The target is an IS3 family transposase from Corynebacterium, possibly a single domain of it, and the binder is a nanobody.

Target sequence: MDTANPKPEDLNARRLRDGVLVERISAVHQANYGVYGVRKMWHALHHEGIDIGREHTARLMRLAGVPGKK
Starting design, the first running best: QVQLVESGGGLVQAGGSLRLSCAASGRTSSIFLVGWFRQAPGKEREIVGAIEWKTGKPYYADSVRGRVTISRDYAQNTVYLQMNSLKPEDTAVYYCAAMKKLDVSKRRFIDSFAYWGQGTQVTVSS

Structures and binding effects alike are computed, the latter from a model's own assessment of the interface, and nothing here is measured, so whether any of these designs really binds is unknown. Residues are numbered sequentially along each chain, not by an antibody scheme.

## Variant 1: Val104Ala

Summary for Val104Ala: a neutral change, by prediction. The starting design remains the running best.

Binder residue 104 lies in CDR3. Valine packs there against the target's Leu21, Asp51, Ile52 and His56, while its backbone hydrogen-bonds with the backbone of Asp51. Alanine keeps the backbone bond but packs only on Ile52. The smaller side chain gives up nonpolar contact, yet the predicted cost is negligible, perhaps because the backbone pairing survives. Elsewhere, the binder's Glu44 comes near the target's Glu9, a pairing of like charges.

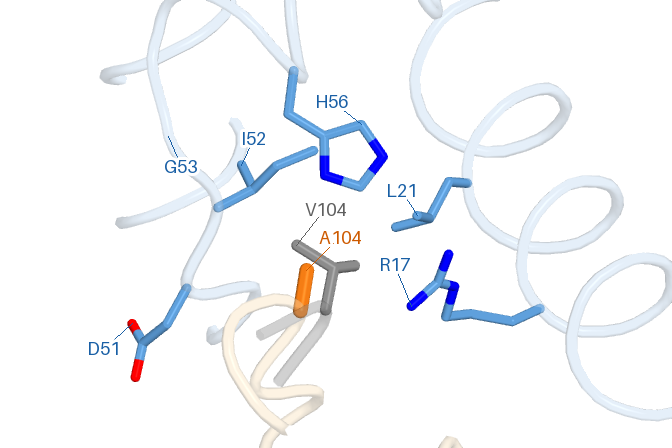
Close-up of Val104Ala, with the old side chain in gray, the new one in orange and target residues including Leu21, Asp51, Ile52 and His56 in blue. Only one of the repeated predictions is pictured each time, with dashes for its possible hydrogen bonds; some don't hold up in repeat predictions, and the text doesn't count them.

## Variant 2: Tyr59Trp

With Tyr59Trp, the binder may well bind the target far less avidly, according to the model. The substitution is not carried forward.

Tyr59, in CDR2, lies along a target helix, packing on Leu16, Gly19, Val20 and Glu23. With tryptophan, the model no longer places the binder with confidence, so no replacement contacts can be read. Both side chains are aromatic, but tryptophan is larger; a plausible inference is that this closely packed spot has no room for the extra bulk.

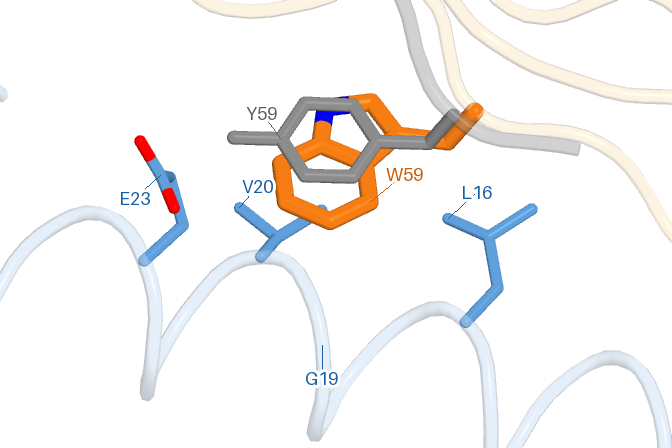
Close-up of Tyr59Trp beside target residues Leu16, Gly19, Val20 and Glu23.

## Variant 3: Leu33Val/Glu52Gly

Against the target, the Leu33Val/Glu52Gly variant is predicted to perform worse than the running best, which stays unchanged.

Leu33, in CDR1, packs on the target's Val20. Glu52, in CDR2, forms a salt bridge with the target's Arg24. Valine is a shorter nonpolar side chain, and glycine has neither charge nor side chain to offer Arg24. The predicted placement becomes unreliable, so the fate of each contact is unclear. Valine may fill the space against Val20 less well, but the pair cannot show which substitution matters more.

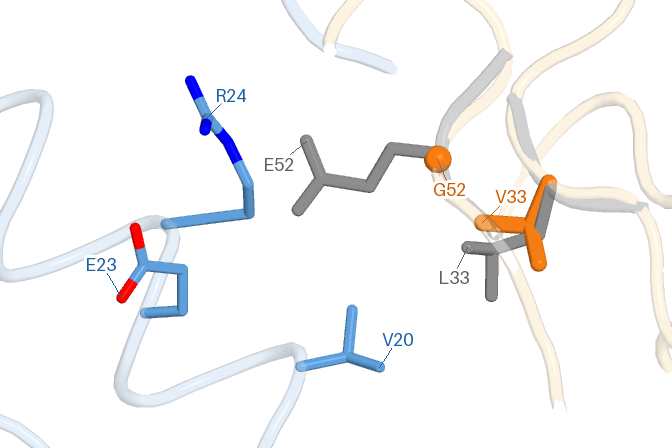
Close-up of Leu33Val/Glu52Gly, laid onto the earlier design's pose, near target residues Val20, Glu23 and Arg24.

## Variant 4: Phe32Lys/Arg107Asn

Summary for Phe32Lys/Arg107Asn: a predicted setback. Neither substitution is kept.

Phe32, in CDR1, packs its aromatic ring on the target's Val20 and Ile50, two nonpolar residues. Arg107, in CDR3, makes only marginal contact with the target's Arg14. The model cannot settle on a binding arrangement for the variant. Lysine's positive charge is a poor match for the nonpolar surface that phenylalanine covers, which may contribute to the loss, although the asparagine at 107 changes at the same time.

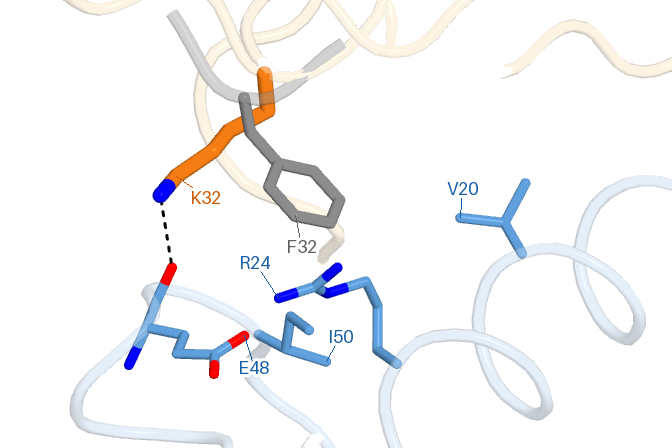
Close-up of Phe32Lys near target residues Val20, Arg24, Glu48 and Ile50.

## Variant 5: Lys100His

With Lys100His, the binder may well bind the target just as before, on the model's estimate. The running best is still the starting design.

Residue 100 is in CDR3, at the margin of the interface. Lysine grazes the target's Gly49, and histidine does the same. With so little contact to lose, a change of side chain here would be expected to matter little. Two shifts appear elsewhere: the binder's Lys101 now packs on the target's Asp51, and its Glu44 comes close to the like-charged Glu9.

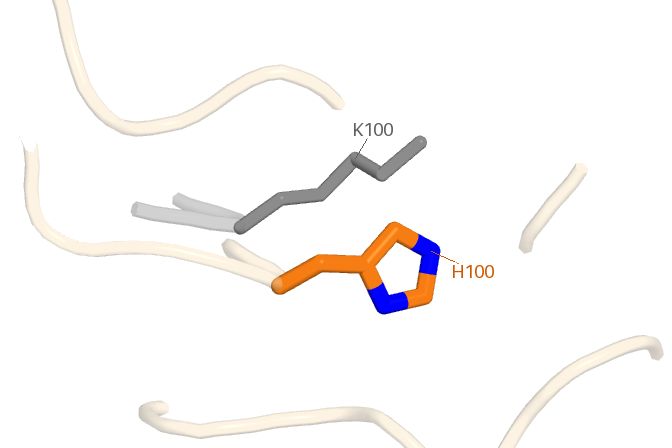
Close-up of Lys100His, with no target residue close enough to be drawn.

## Variant 6: Phe32Tyr/Met99Asp/Lys101Pro

Against the target, the Phe32Tyr/Met99Asp/Lys101Pro variant is predicted to perform worse than the running best, and it is set aside.

Phe32 again starts out packed on Val20 and Ile50 of the target. Met99, in CDR3, has no lasting contact, and Lys101, in the same loop, packs on Gly49. After the substitutions the modelled pose is too uncertain to yield contacts. Proline removes the positive charge at 101, close to the target's acidic Asp51, which may hurt; still, three simultaneous changes leave the cause open.

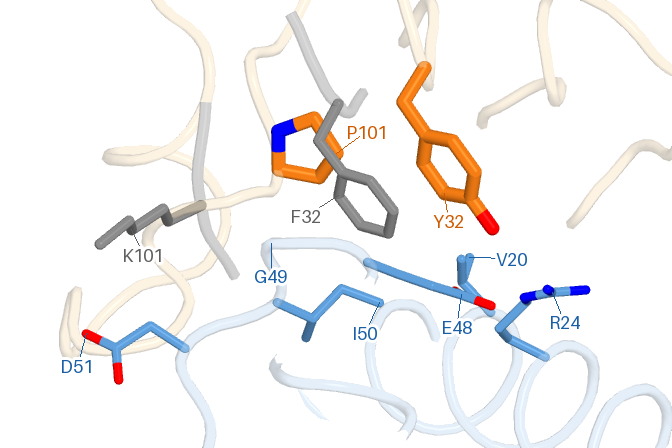
Close-up of Phe32Tyr and Lys101Pro near target residues including Val20, Gly49, Ile50 and Asp51.

## Variant 7: Asp103Asn

Summary for Asp103Asn: a neutral change, as far as the model can tell. The running best does not move.

Asp103, in CDR3, packs on the target's Asp51, placing two negative charges close together. Asparagine is nearly the same size but uncharged, so the packing remains and the like-charge pairing disappears. Relief from repulsion might be expected to help, but none shows in the prediction. The inference is that this repulsion costs little by itself in this setting.

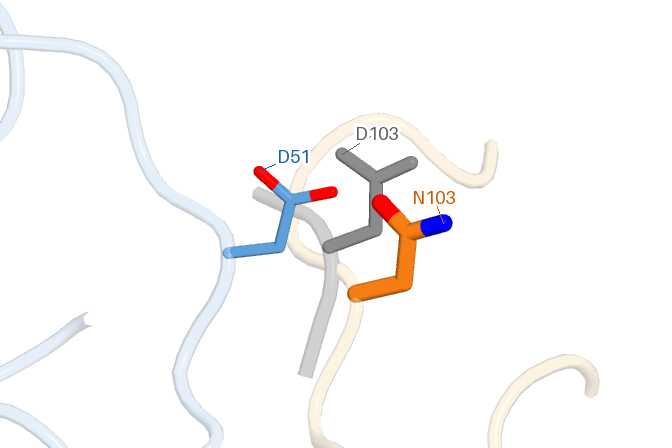
Close-up of Asp103Asn beside target residue Asp51.

## Variant 8: Glu52Pro/Lys57Arg/Arg108Tyr

With Glu52Pro/Lys57Arg/Arg108Tyr, the binder may well bind the target far less avidly, the model suggests. All three substitutions are dropped.

In CDR2, Glu52 holds its salt bridge with the target's Arg24, and Lys57 packs on Glu23. Arg108, in CDR3, has no stable partner. Proline and tyrosine each remove a charge, while arginine preserves the one at 57. Confidence in the binding pose is lost, so the contacts do not explain the size of the drop, nor can it be assigned to any one of the three.

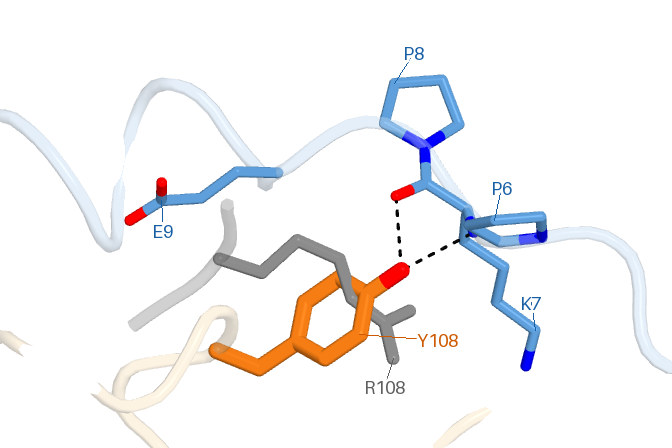
Close-up of Arg108Tyr near target residues Pro6, Lys7, Pro8 and Glu9.

## Variant 9: Lys101Arg

Against the target, the Lys101Arg variant is predicted to perform far better than the running best. It is carried forward as the new one.

In CDR3, Lys101 only packs on the target's Gly49. Arginine keeps that packing and adds two interactions through its side chain: a salt bridge with Asp51 and a hydrogen bond to the backbone of His46. Both residues are positively charged, but arginine's larger, flat group can hydrogen-bond with more than one partner at once. That is a likely reason for the gain, and here a single substitution accounts for it.

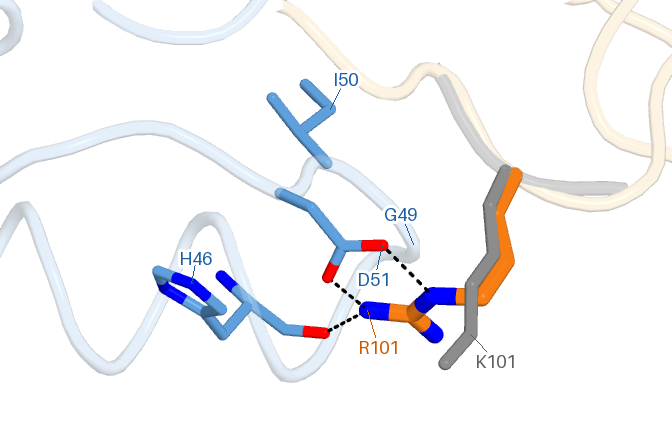
Close-up of Lys101Arg near target residues His46, Gly49, Ile50 and Asp51.

## Variant 10: Leu33Ile

Summary for Leu33Ile: a setback, again by prediction. The design with Arg101 remains the running best.

Leucine at 33, in CDR1, packs on the target's Val20, and so does isoleucine. The two are equally nonpolar and equal in size, differing only in where the side chain branches. What changes is next door: the binder's Phe32 no longer packs on Val20. The new shape may disturb its neighbor, but the listed contacts explain the result only in part.

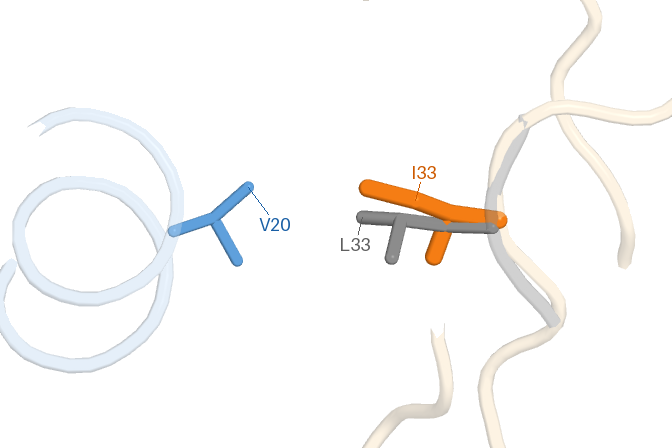
Close-up of Leu33Ile beside target residue Val20.

## Variant 11: Val104Ser/Arg108Gln

With Val104Ser/Arg108Gln, the binder may well bind the target less avidly, in the model's view. The running best stands.

Both positions are in CDR3. Val104 packs on the target's Leu21, Asp51 and Ile52; serine packs only on Ile52, keeps the backbone pairing with Asp51 and adds a side-chain hydrogen bond to that residue's backbone. Arg108 skims Asp10, whereas glutamine packs on Glu9. Arg107 gains packing on Pro6, and Asp103 loses its packing on Asp51. Serine's polarity may suit this partly nonpolar site poorly, but the two substitutions are not separated.

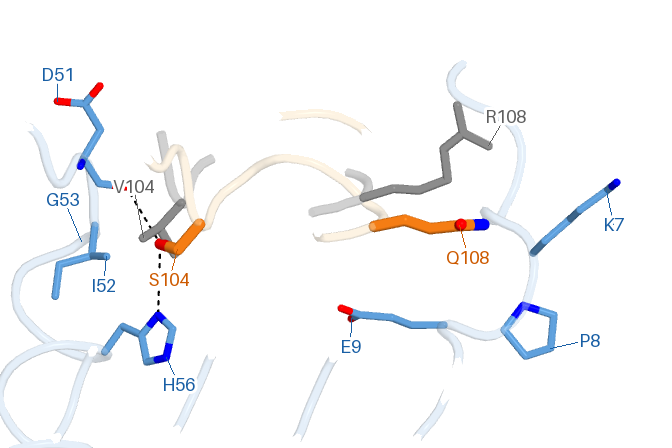
Close-up of Val104Ser/Arg108Gln near target residues including Glu9, Asp51, Ile52 and His56.

## Variant 12: Phe32Ile

Against the target, the Phe32Ile variant is predicted to perform on par with the running best, which is retained.

Phe32 in CDR1 packs on Val20 and Ile50 of the target. Isoleucine, smaller and not aromatic, packs on Gly49 instead. The contacts move, but the side chain stays nonpolar, which may be why the predicted binding holds. In this background, then, the aromatic ring itself does not appear essential at position 32.

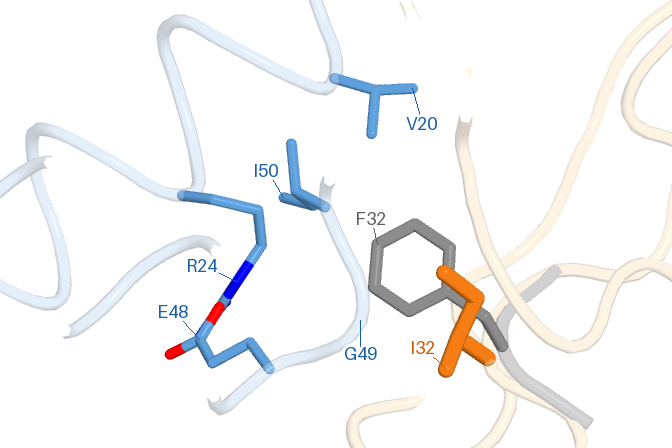
Close-up of Phe32Ile near target residues including Val20, Gly49 and Ile50.

## Variant 13: Leu102Trp

Summary for Leu102Trp: a large setback in the prediction. Leucine stays in the running best.

Leu102, in CDR3, packs on the target's Arg17, and its backbone hydrogen-bonds with those of Gly49 and Asp51. Tryptophan packs on His46, Gly49 and Asp51 but keeps only the Gly49 backbone bond. Around it, Arg101 loses its salt bridge with Asp51, and Asp103 moves off that residue. The backbone of Val104 gains a hydrogen bond to Arg17. Tryptophan's bulk probably displaces its neighbors, so added packing comes at the expense of polar contacts.

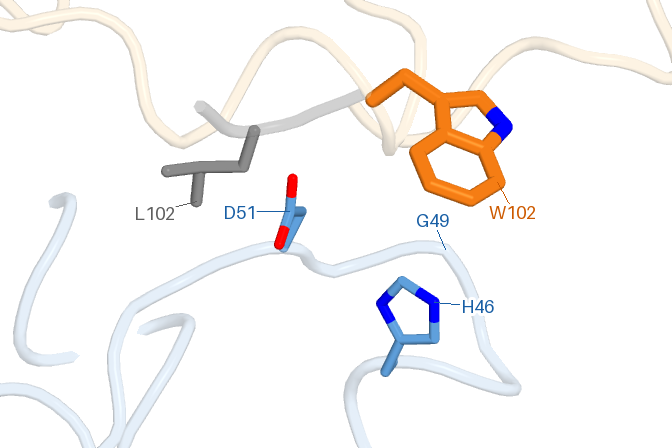
Close-up of Leu102Trp, with the old binder laid onto the new pose, near target residues His46, Gly49 and Asp51.

## Variant 14: Arg101Tyr/Asp103Glu/Arg107Lys

With Arg101Tyr/Asp103Glu/Arg107Lys, the binder may well bind the target less avidly, by the model's reckoning. None of these CDR3 substitutions is adopted.

Arg101 gives up its salt bridge with Asp51 and its hydrogen bond to the backbone of His46; tyrosine merely grazes Gly49. Glu103 keeps a negative charge near Asp51 but no longer packs on it, and Lys107 has no steady partner. New packing by Phe32 on Arg24, Leu102 on Ile50 and Val104 on Arg17 does not compensate. Tyrosine's lack of charge is a likely factor, though not an isolated one.

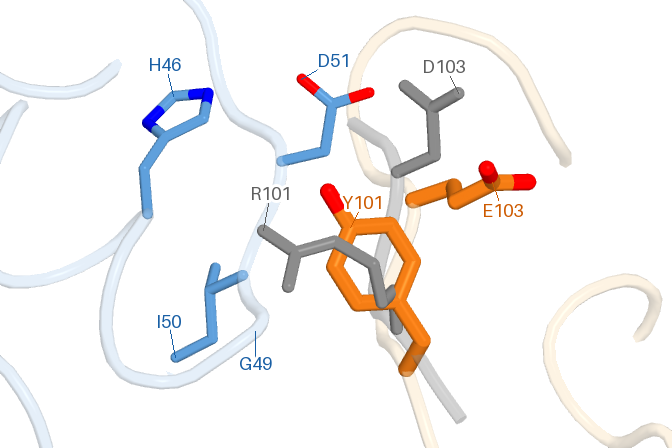
Close-up of Arg101Tyr/Asp103Glu near target residues His46, Gly49, Ile50 and Asp51.

## Variant 15: Ala50Leu

Against the target, the Ala50Leu variant is predicted to perform on par with the running best, so alanine is kept.

Ala50, in CDR2, scarcely reaches the target's Leu16. Leucine, larger and nonpolar, packs on it properly. At the same time the binder's Phe109 loses its own packing on Leu16, while Arg107 gains contact with Asp2. One nonpolar contact seems to replace another on the same target residue, which would fit the lack of any net predicted gain.

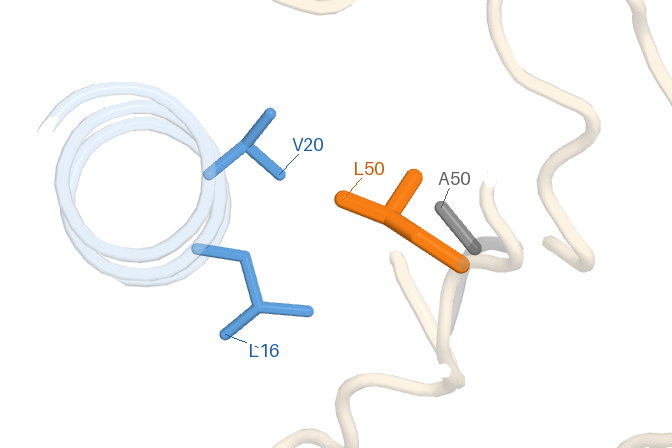
Close-up of Ala50Leu near target residues Leu16 and Val20.

## Variant 16: Arg101Tyr/Val104Phe/Phe109Asp

Summary for Arg101Tyr/Val104Phe/Phe109Asp: a large setback, as modelled. The running best is unaffected.

These CDR3 residues all carry contacts. Arg101 binds Asp51 and the His46 backbone, Val104 packs on Leu21, Asp51 and Ile52, and Phe109 packs on Ala13, Leu16 and Arg17. The substituted loop has no dependable pose. Aspartate puts a negative charge where phenylalanine had met largely nonpolar helix surface, a likely mismatch, but its share of the loss cannot be separated from the others.

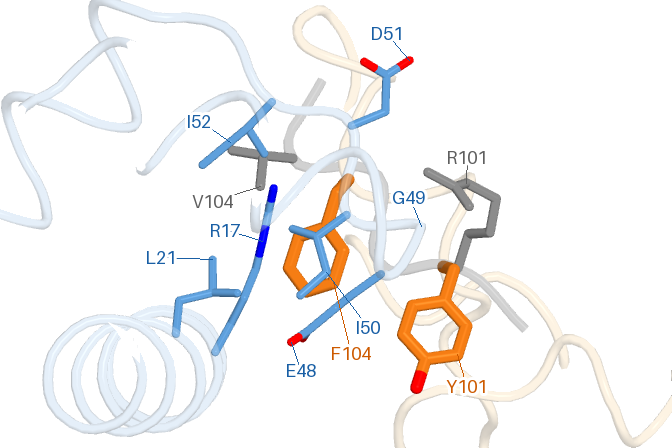
Close-up of Arg101Tyr and Val104Phe near target residues including Leu21, Gly49, Asp51 and Ile52.

## Variant 17: Glu52Leu/Thr55Trp

With Glu52Leu/Thr55Trp, the binder may well bind the target more avidly, the model predicts. Both CDR2 substitutions enter the running best.

Leu52 gives up the salt bridge with Arg24 and retains only glancing contacts. Thr55 had just reached Arg24; tryptophan packs on both Arg24 and Glu48. Tyr59 gains a hydrogen bond to Glu23, and Phe32 shifts from Val20 to Glu48. Leu33 leaves Val20, and Lys57 leaves Glu23. Tryptophan's broad surface may outweigh these losses, but the pair is untested apart.

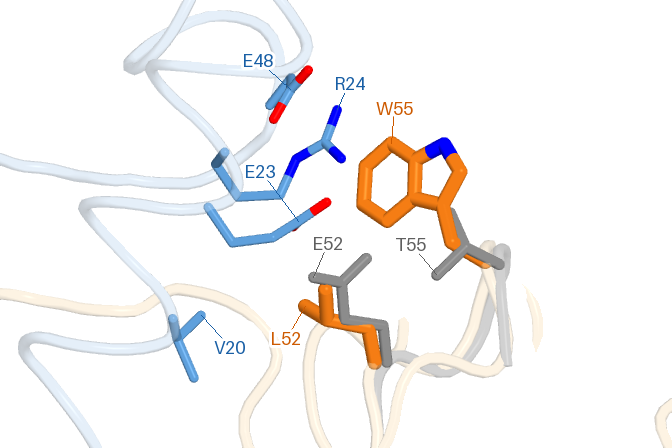
Close-up of Glu52Leu/Thr55Trp near target residues Val20, Glu23, Arg24 and Glu48.

## Variant 18: Leu52Asn/Asp103Lys/Lys106Leu

Against the target, the Leu52Asn/Asp103Lys/Lys106Leu variant is predicted to perform better than the running best and takes its place.

Asn52, in CDR2, touches Arg24 only lightly. In CDR3, Lys103 still packs on Asp51, now with an opposite charge instead of a like one, and residue 106 has no steady contact before or after. Phe32 and Leu33 return to Val20, and Lys57 to Glu23, while Trp55 loses its packing on Arg24 and Glu48. The charge reversal at 103 is a plausible contributor, but the gain belongs to the set.

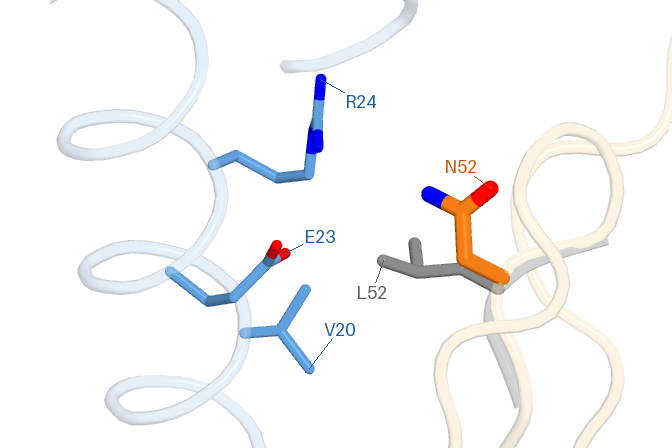
Close-up of Leu52Asn near target residues Val20, Glu23 and Arg24.

## Final design

The last variant is the overall best, predicted to be far better than the starting design, with a confidently modelled interface. It carries Glu52Asn, Thr55Trp, Lys101Arg, Asp103Lys and Lys106Leu.

Final sequence: QVQLVESGGGLVQAGGSLRLSCAASGRTSSIFLVGWFRQAPGKEREIVGAINWKWGKPYYADSVRGRVTISRDYAQNTVYLQMNSLKPEDTAVYYCAAMKRLKVSLRRFIDSFAYWGQGTQVTVSS

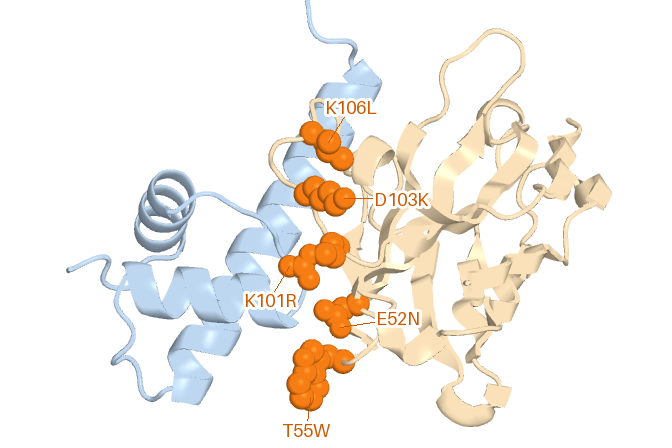
The whole final complex, with the target in pale blue, the binder in pale orange and the side chains that differ from the start as orange spheres.

## What this target wants from a binder

The predictions favor a positive charge on CDR3 facing the target's Asp51. Arginine at 101 is the clearest case: it improves on lysine by itself, and the variants with proline or tyrosine there fare worse, though always alongside other changes. At 103, losing the negative charge is neutral, and lysine appears only within a favorable set.

Nonpolar side chains are favored against the helix and the loop beside it. Position 32 tolerates isoleucine in place of phenylalanine, while lysine and tyrosine occur only in losing combinations. Position 33 favors leucine specifically. Position 104 accepts alanine; serine and phenylalanine both come in weaker combinations. Phe109 is best kept nonpolar, although its one replacement, aspartate, was not tested alone.

Extra bulk is risky where the fit is already close: tryptophan is strongly disfavored at 59 and 102. At 55 it belongs to a favorable pair, but its packing fades in the final model, so its own value is uncertain. The salt bridge from Glu52 to Arg24 seems dispensable, since both later gains lack it. Ile47, packed on Ala13 and Leu16, and Asp62, paired with Arg15, also support the final interface, but neither was varied, so how much they matter remains open.